User: An exposed strand offers a binder backbone groups that need hydrogen-bond partners, beside greasy side chains that need cover. How does a nanobody supply both on the curli assembly protein CsgC from Hyphomicrobiales?

Target: MRHAAALLVGLAAACGAGDAVAQDGGAVATPSIAIVPTEAGVQITASAVGLGVAEIEGSVEIDRTGGSGTVTTRQNRTLKLSAGQSQDIARTALSLAKGDRISIRVVLRQGGRVVGKAEVSSGEP

Starting nanobody: QVQLVESGGGVVQTGDSLMLSCTVSGHTFSTSSFGWFRQTPRKQREFVAAIFAIRGLAIYGNSVKGRFTVSRDNAKNMVYLRMNSLKPEDTAVYFCAVDKQRGYINIFDLAEYYWGQGTQVTVSS

The predicted pose of the binder on its target:
């Protein structure tokens, strides 16, 4: 069962940090971030949802900073997507102590061109 | 029969501050995570901020980080969005949402949420 139509409509605007903007006027895929609290911190799943048939490279960078020190993770994956299909780029479990901050950046590329990005972070302004 | 009712929207000037409130009923508040999203005509809903039930974890979209603060009051079943340094590009209908699978935030799967009706924020230049 798919939520493709509602998901595709919502995902472009729901990226939070940026939108999927194709330079040549066609969107190819939309990034997605799910954050699930765990006892020790969070589990983060970064994925891409296809807007049509495409091969893209997904990149995820996650930074945790704070009193526990700095951790940076980077993962890349080539994805072959069809319309409405979601595939994971990375799933990362990360501990969080009080006062730690996280930053999550997802970039989708096709042929070196950025076709989507999403960026979210924790914080107290 | 979950209800989320946003309030506090209005017309303000660039640089002003505004606080939105969301009253939640018909759902277990203290164990739920809540999100704020916004939507302009012709665009999809954009993630703004989320507040998790545990750890006081708050997550922000890049466009609002440092200017907006999400918070919650478990005793009053209310979620708040404090918006500082408002810009014309912040003009939108703001929606409060709760994830159907309590304790989780899936920022990009809009079918995973119960939604309020929205409150309009207009920022004049």
């Amino acid at each position: 069962m798919r939520h493709a139509a509602a998901l595709l409509v919502g995902l472009a605007a729901a990226c939070g940090a940026g939108d999927a903007v194709a330079q040549d006027g066609g969107a190819v895929a939309t990034p997605s971030i799910a954050i699930v609290p765990t006892e020790a911190g969070v589990q983060i799943t970064a994925s891409a949802v296809g807007l049509g048939v495409a091969e893209i490279e997904g990149s995820v960078e996650i930074d945790r900073t704070g009193g526990s020190g700095t951790v940076t993770t980077r993962q890349n994956r080539t994805l072959k997507l069809s319309a409405g299909q979601s595939q994971d780029i990375a799933r990362t479990a990360l501990s969080l102590a009080k006062g730690d901050r996280i930053s999550i950046r997802v970039v989708l590329r096709q042929g070196g061109r950025v076709v989507g990005k999403a960026e979210v972070s924790s914080g107290e302004p | 029969q979950v209800q989320l009712v946003e309030s506090g929207g209005g017309v303000v000037q660039t640089g002003d501050s505004l606080m939105l409130s969301c009253t939640v009923s018909g759902h277990t508040f203290s164990t739920s995570s809540f999100g704020w999203f916004r939507q302009t005509p012709r665009k999809q809903r954009e993630f703004v901020a989320a507040i998790f039930a545990i750890r006081g974890l708050a997550i922000y979209g890049n466009s609002v980080k440092g200017r907006f603060t999400v918070s919650r009051d478990n005793a009053k079943n209310m979620v708040y969005l404090r918006m500082n340094s408002l810009k014309p590009e912040d003009t939108a209908v703001y929606f409060c949402a709760v994830d159907k699978q309590r304790g989780y935030i899936n920022i990009f799967d809009l079918a995973e949420y119960y939604w309020g009706q929205g409150t309009q924020v207009t920022v004049s230049s």

Model: It grips two stretches of backbone. Numbered sequentially along each chain, the binder's CDR3 residues Ile105 and Ile107 hydrogen-bond to target Ile35 and Ile33, while its Ala58, Tyr60 and Asn62 pair with target Gly123, Ser121 and Glu119. Binder Phe52 and Ile59 cover nonpolar side chains between these stretches. All structures and binding effects here are computed, and none is measured.

User: What does F52R+I59L do in the binder's CDR2?

Model: It is predicted to be severely damaging. Phe52 lay against target Ile35 and Pro37, and Ile59 against target Ile35, Ile102 and Val120 through Ser122; the mutant has no reliable pose. Placing a charge on this greasy patch may be costly, but the edits are not separated.

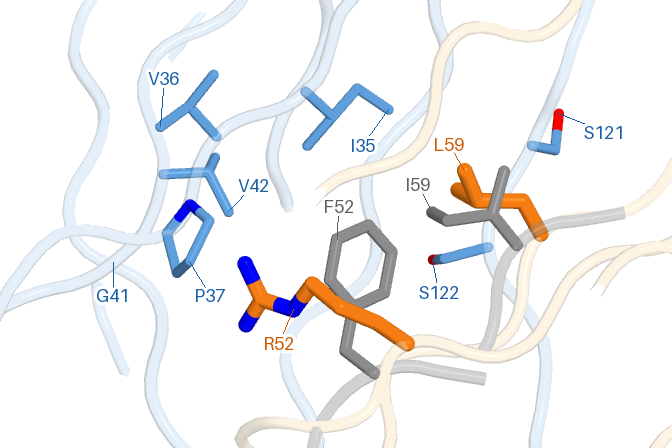
F52R+I59L near target Ile35, Pro37 and Ser122, with old side chains gray, new ones orange and target residues blue. Only one of the repeated predictions is pictured each time, with dashes for its possible hydrogen bonds; the description keeps to bonds found in a majority of the models.

User: And D109P+Y113A, in CDR3?

Model: The predicted effect is positive, making this the best design so far. Neither position holds a steady target contact before or after. The pose shifts, with binder Ala58 reaching target Pro125 and binder Tyr60 bonding to the backbone of target Glu124. A change in loop shape may be responsible.

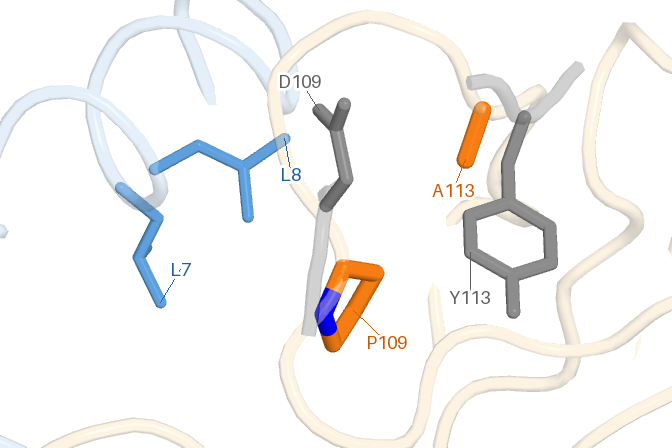
D109P+Y113A with target Leu7 and Leu8.

User: With those carried forward, how does L57Y+I59W fare in CDR2?

Model: Predicted affinity is lower. Tyr57 touches target Leu96 as leucine did, while Trp59 trades target Val120 for target Ile104. The large rings may fit poorly, though either edit could be responsible.

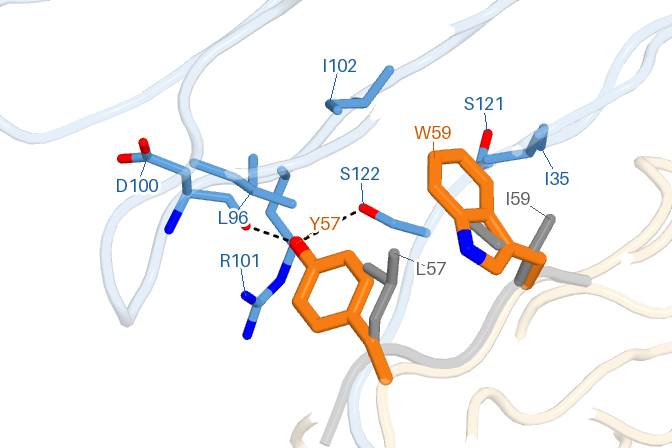
L57Y+I59W near target Ile35, Leu96 and Ile102.

User: What about I59V alone?

Model: It is computed to be unfavorable. Valine, one carbon shorter, keeps target Ile35 but no longer reaches target Ile102 or Val120, suggesting that isoleucine's length helps fill this space.

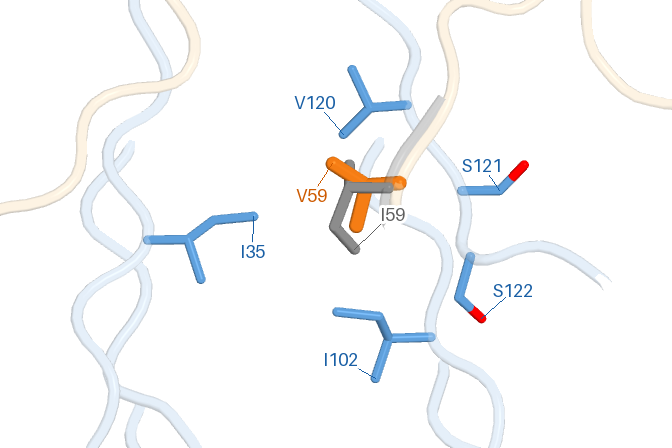
I59V with target Ile35, Ile102 and Val120.

User: What happens with E112Y in CDR3?

Model: It is predicted to be tolerated, with no clear gain, and is not kept. Neither side chain steadily contacts the target, and the shifted pose gains some contacts while losing others.

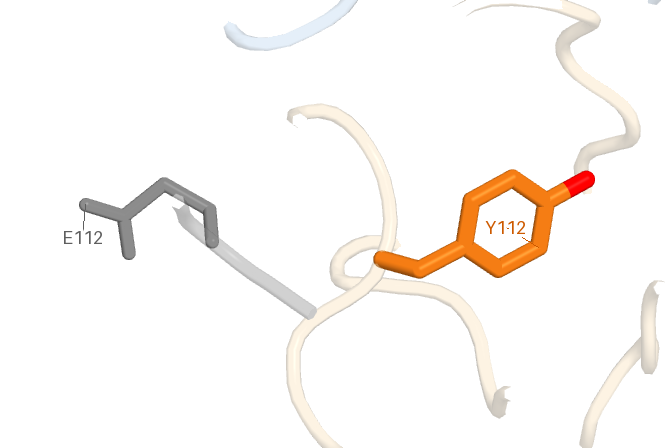
E112Y, with the old binder overlaid on the new pose and no target residue close enough to draw.

User: How about L57F+F108H, spanning CDR2 and CDR3?

Model: This is expected to reduce affinity. Phe57 adds target Ile102 and Ser122 to its Leu96 contact, but His108 only grazes target Leu8, whereas Phe108 rested on target Cys15, Thr30 and Ser32. Losing that packing to a more polar ring may contribute.

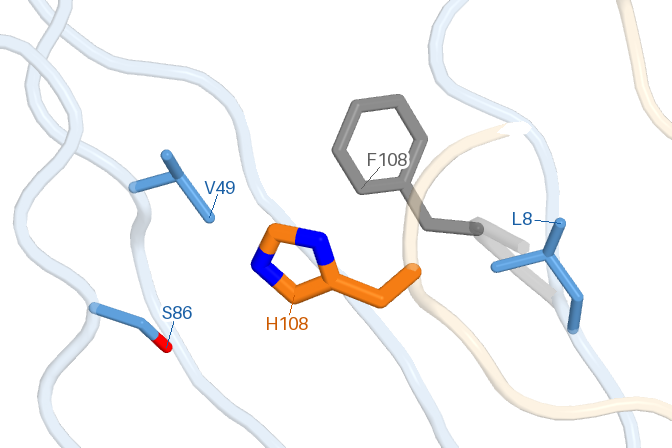
F108H near target Leu8 and Val49, with the old binder overlaid on the new pose.

User: And I105T+A111P in CDR3?

Model: The predicted effect is negative. Thr105 loses the backbone hydrogen bond to target Ile35, and binder Ile107 loses its bond to target Ile33. Position 111 has no steady contact either way, so the threonine or the proline's rigidity could be disturbing the pairing.

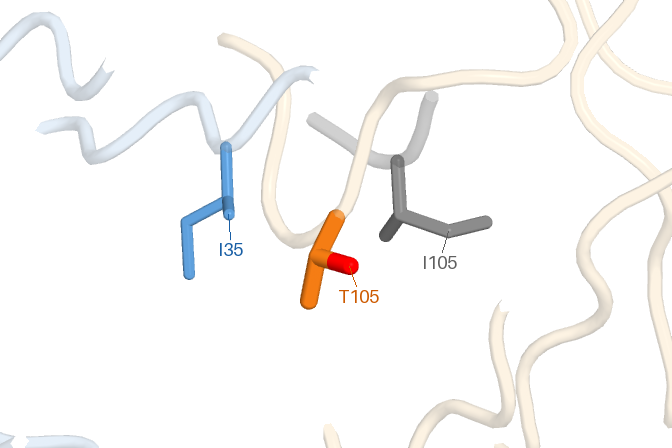
I105T beside target Ile35.

User: What does F52L do by itself?

Model: Predicted affinity is about the same, so Phe52 stays. Leucine gives up target Ile35 but still covers target Pro37, suggesting that an aromatic ring is optional here.

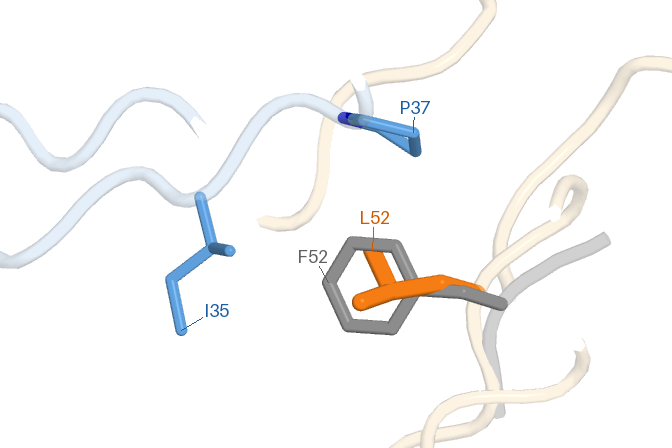
F52L with target Ile35 and Pro37.

User: And I107V in CDR3?

Model: It is computed to be neutral and is not adopted. Valine loses touch with target Ile35 but retains packing on target Ile33 and Val120, along with the backbone bond to Ile33, which may matter more than side-chain length.

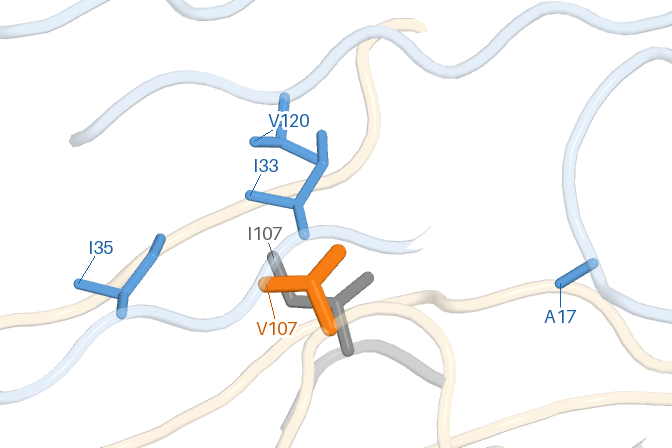
I107V with target Ile33, Ile35 and Val120.

User: What comes of Y104V+I105M+I107T+E112Y, all in CDR3?

Model: The combination is predicted to be advantageous and becomes the best design so far. Val104 still touches target Val36, and Met105 adds packing on target Ile35 to its backbone bond. Thr107 gives up isoleucine's packing but keeps the backbone pairing with target Ile33 and adds another hydrogen bond to that backbone, plausibly through its hydroxyl. Tyr112 has no steady contact. No single edit can take the credit.

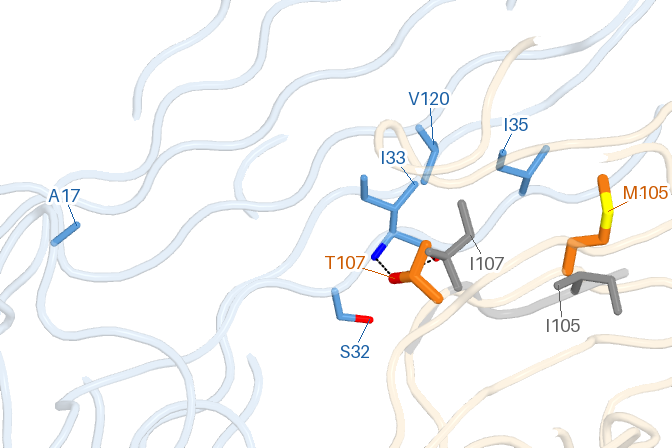
I105M and I107T near target Ser32, Ile33 and Ile35.

User: Building on that design, what of L57I+N106R?

Model: It is computed to be unfavorable. Ile57 only brushes target Val42, much as leucine did, and Arg106 lies on target Ala34 like the asparagine. The pose shifts, but these contacts do not explain the loss.

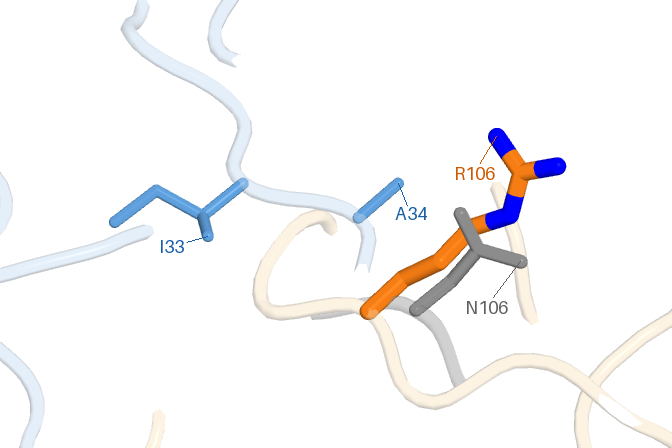
N106R beside target Ile33 and Ala34.

User: And A58T+V104I+N106Y+T107M?

Model: Predicted affinity falls. Thr58 adds a hydrogen bond to target Gly123, while Ile104 and Tyr106 keep their positions' contacts with target Val36 and Ala34. Met107 packs against target Ile33, Ala118 and Val120 but loses both hydrogen bonds to Ile33, a possible cause among the four edits.

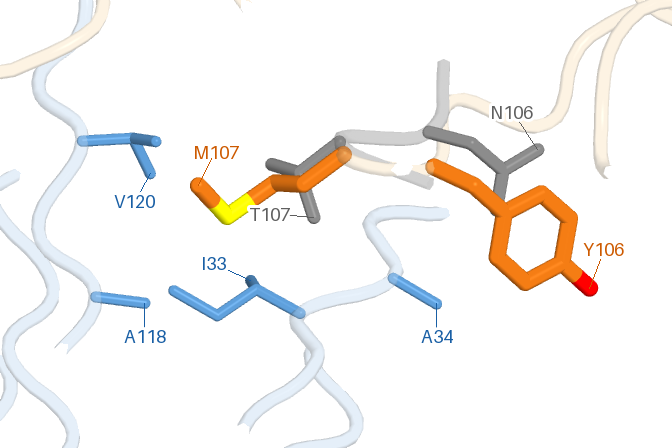
T107M and N106Y near target Ile33, Ala34 and Val120, with the old binder overlaid on the new pose.

User: How does F52M+I59N fare?

Model: It is predicted to be highly damaging, and no dependable pose emerges. Both original residues covered target Ile35. A short, polar asparagine seems ill suited to the space by target Ile102 and Val120, though methionine may contribute too.

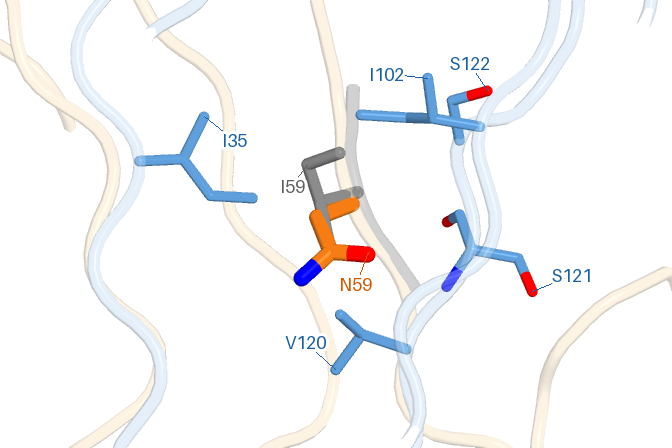
I59N near target Ile35, Ile102 and Val120, with the mutant overlaid on the earlier design's pose.

User: What about F52Y+T107E?

Model: The predicted effect is strongly negative, and the binder sits differently. Tyr52 leaves target Pro37 and bonds to the backbone of target Ile33, which Thr107 used to hold. Glu107 merely skims target Thr30 and Lys117. The new hydroxyl or the new charge could be displacing CDR3.

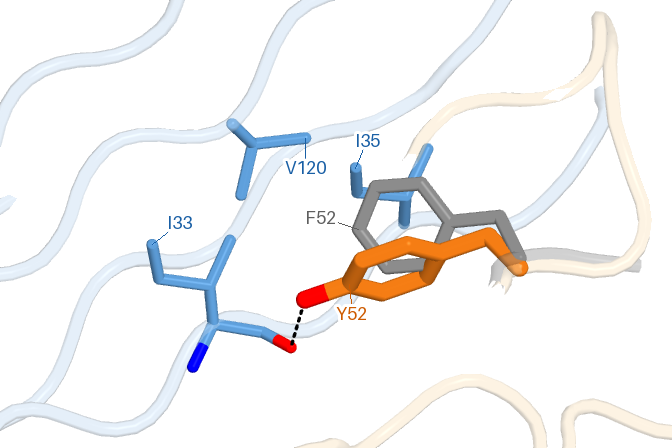
F52Y near target Ile33, Ile35 and Val120, with the old binder overlaid on the new pose.

User: What does G56D do in CDR2?

Model: It is expected to enhance affinity, giving a new best design so far. Neither residue steadily touches the target, but neighboring binder Arg55 gains packing on target Gly41. Aspartate, less flexible than glycine, may help position the loop.

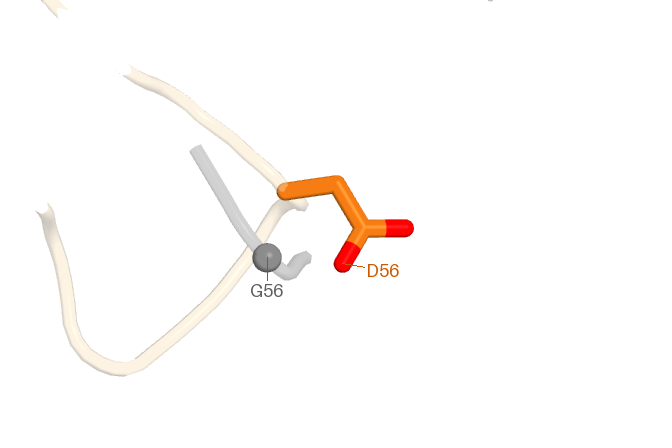
G56D, with no target residue close enough to draw.

User: With Asp56 in place, how does L57F+N106Y do?

Model: Predicted affinity is much lower. Where leucine made only glancing contact, Phe57 presses on target Val42, Leu96, Ile102 and Ser122. Tyr106 stays on target Ala34 but loses asparagine's hydrogen bond to target Ser32, and binder Ile54 and Phe108 shed contacts. The added bulk may push the loops out of place.

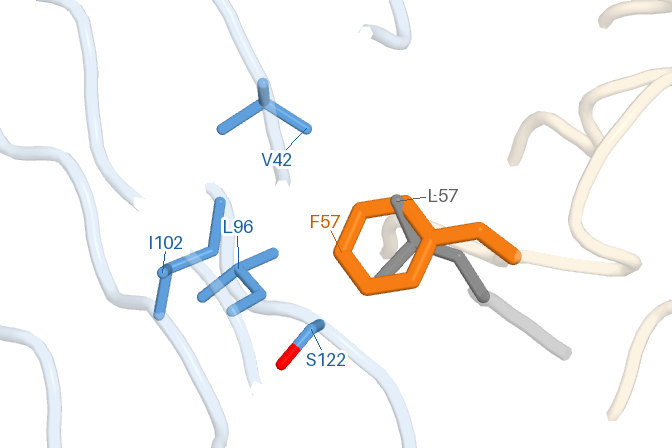
L57F with target Val42, Leu96, Ile102 and Ser122.

User: And R55G+M105L+N106Y+A111G?

Model: This mutant is computed to be unfavorable. Gly55 loses arginine's packing on target Pro37 and Gly41 and its hydrogen bonds to the backbone of target Glu39, Gly41 and Leu96. Tyr106 again forfeits the bond to target Ser32. Leu105 preserves methionine's contacts, and position 111 has no steady ones. The lost hydrogen bonds are a plausible cause.

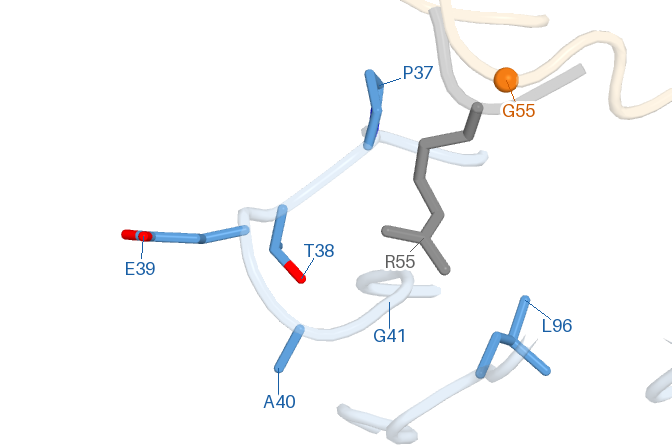
R55G near target Pro37, Glu39, Gly41 and Leu96.

User: Which design is best overall, and what does this target want?

Model: The best carries G56D+Y104V+I105M+I107T+D109P+E112Y+Y113A. Its predicted affinity is far higher than the start's, and its interface is modelled with confidence.

Final nanobody: QVQLVESGGGVVQTGDSLMLSCTVSGHTFSTSSFGWFRQTPRKQREFVAAIFAIRDLAIYGNSVKGRFTVSRDNAKNMVYLRMNSLKPEDTAVYFCAVDKQRGVMNTFPLAYAYWGQGTQVTVSS

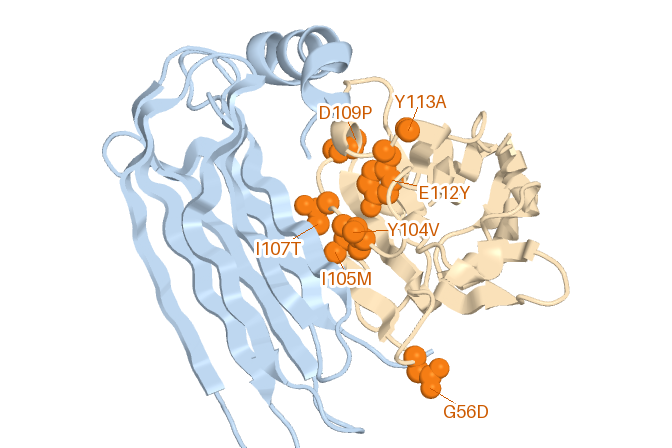
The final complex, with the target pale blue, the binder pale orange and side chains that differ from the start as orange spheres.

The predictions favor keeping both backbone pairings: binder 105 and 107 with target Ile35 and Ile33, and binder 58, 60 and 62 with target Gly123, Ser121 and Glu119. Between them, they favor isoleucine at binder 59 and a nonpolar phenylalanine or leucine at 52. Binder 107 suits a compact, branched side chain, and 105 a nonpolar one such as methionine. Binder Arg55 and Asn106 supply hydrogen bonds, Phe108 supplies packing, and Asp56 appears to help indirectly.

The predictions argue against shortening binder 59. More tentatively, because these edits came with others, they disfavor polar or charged groups at binder 52 and 59, aromatic rings at 57, long side chains at 106 and 107, and giving up Arg55 or Phe108.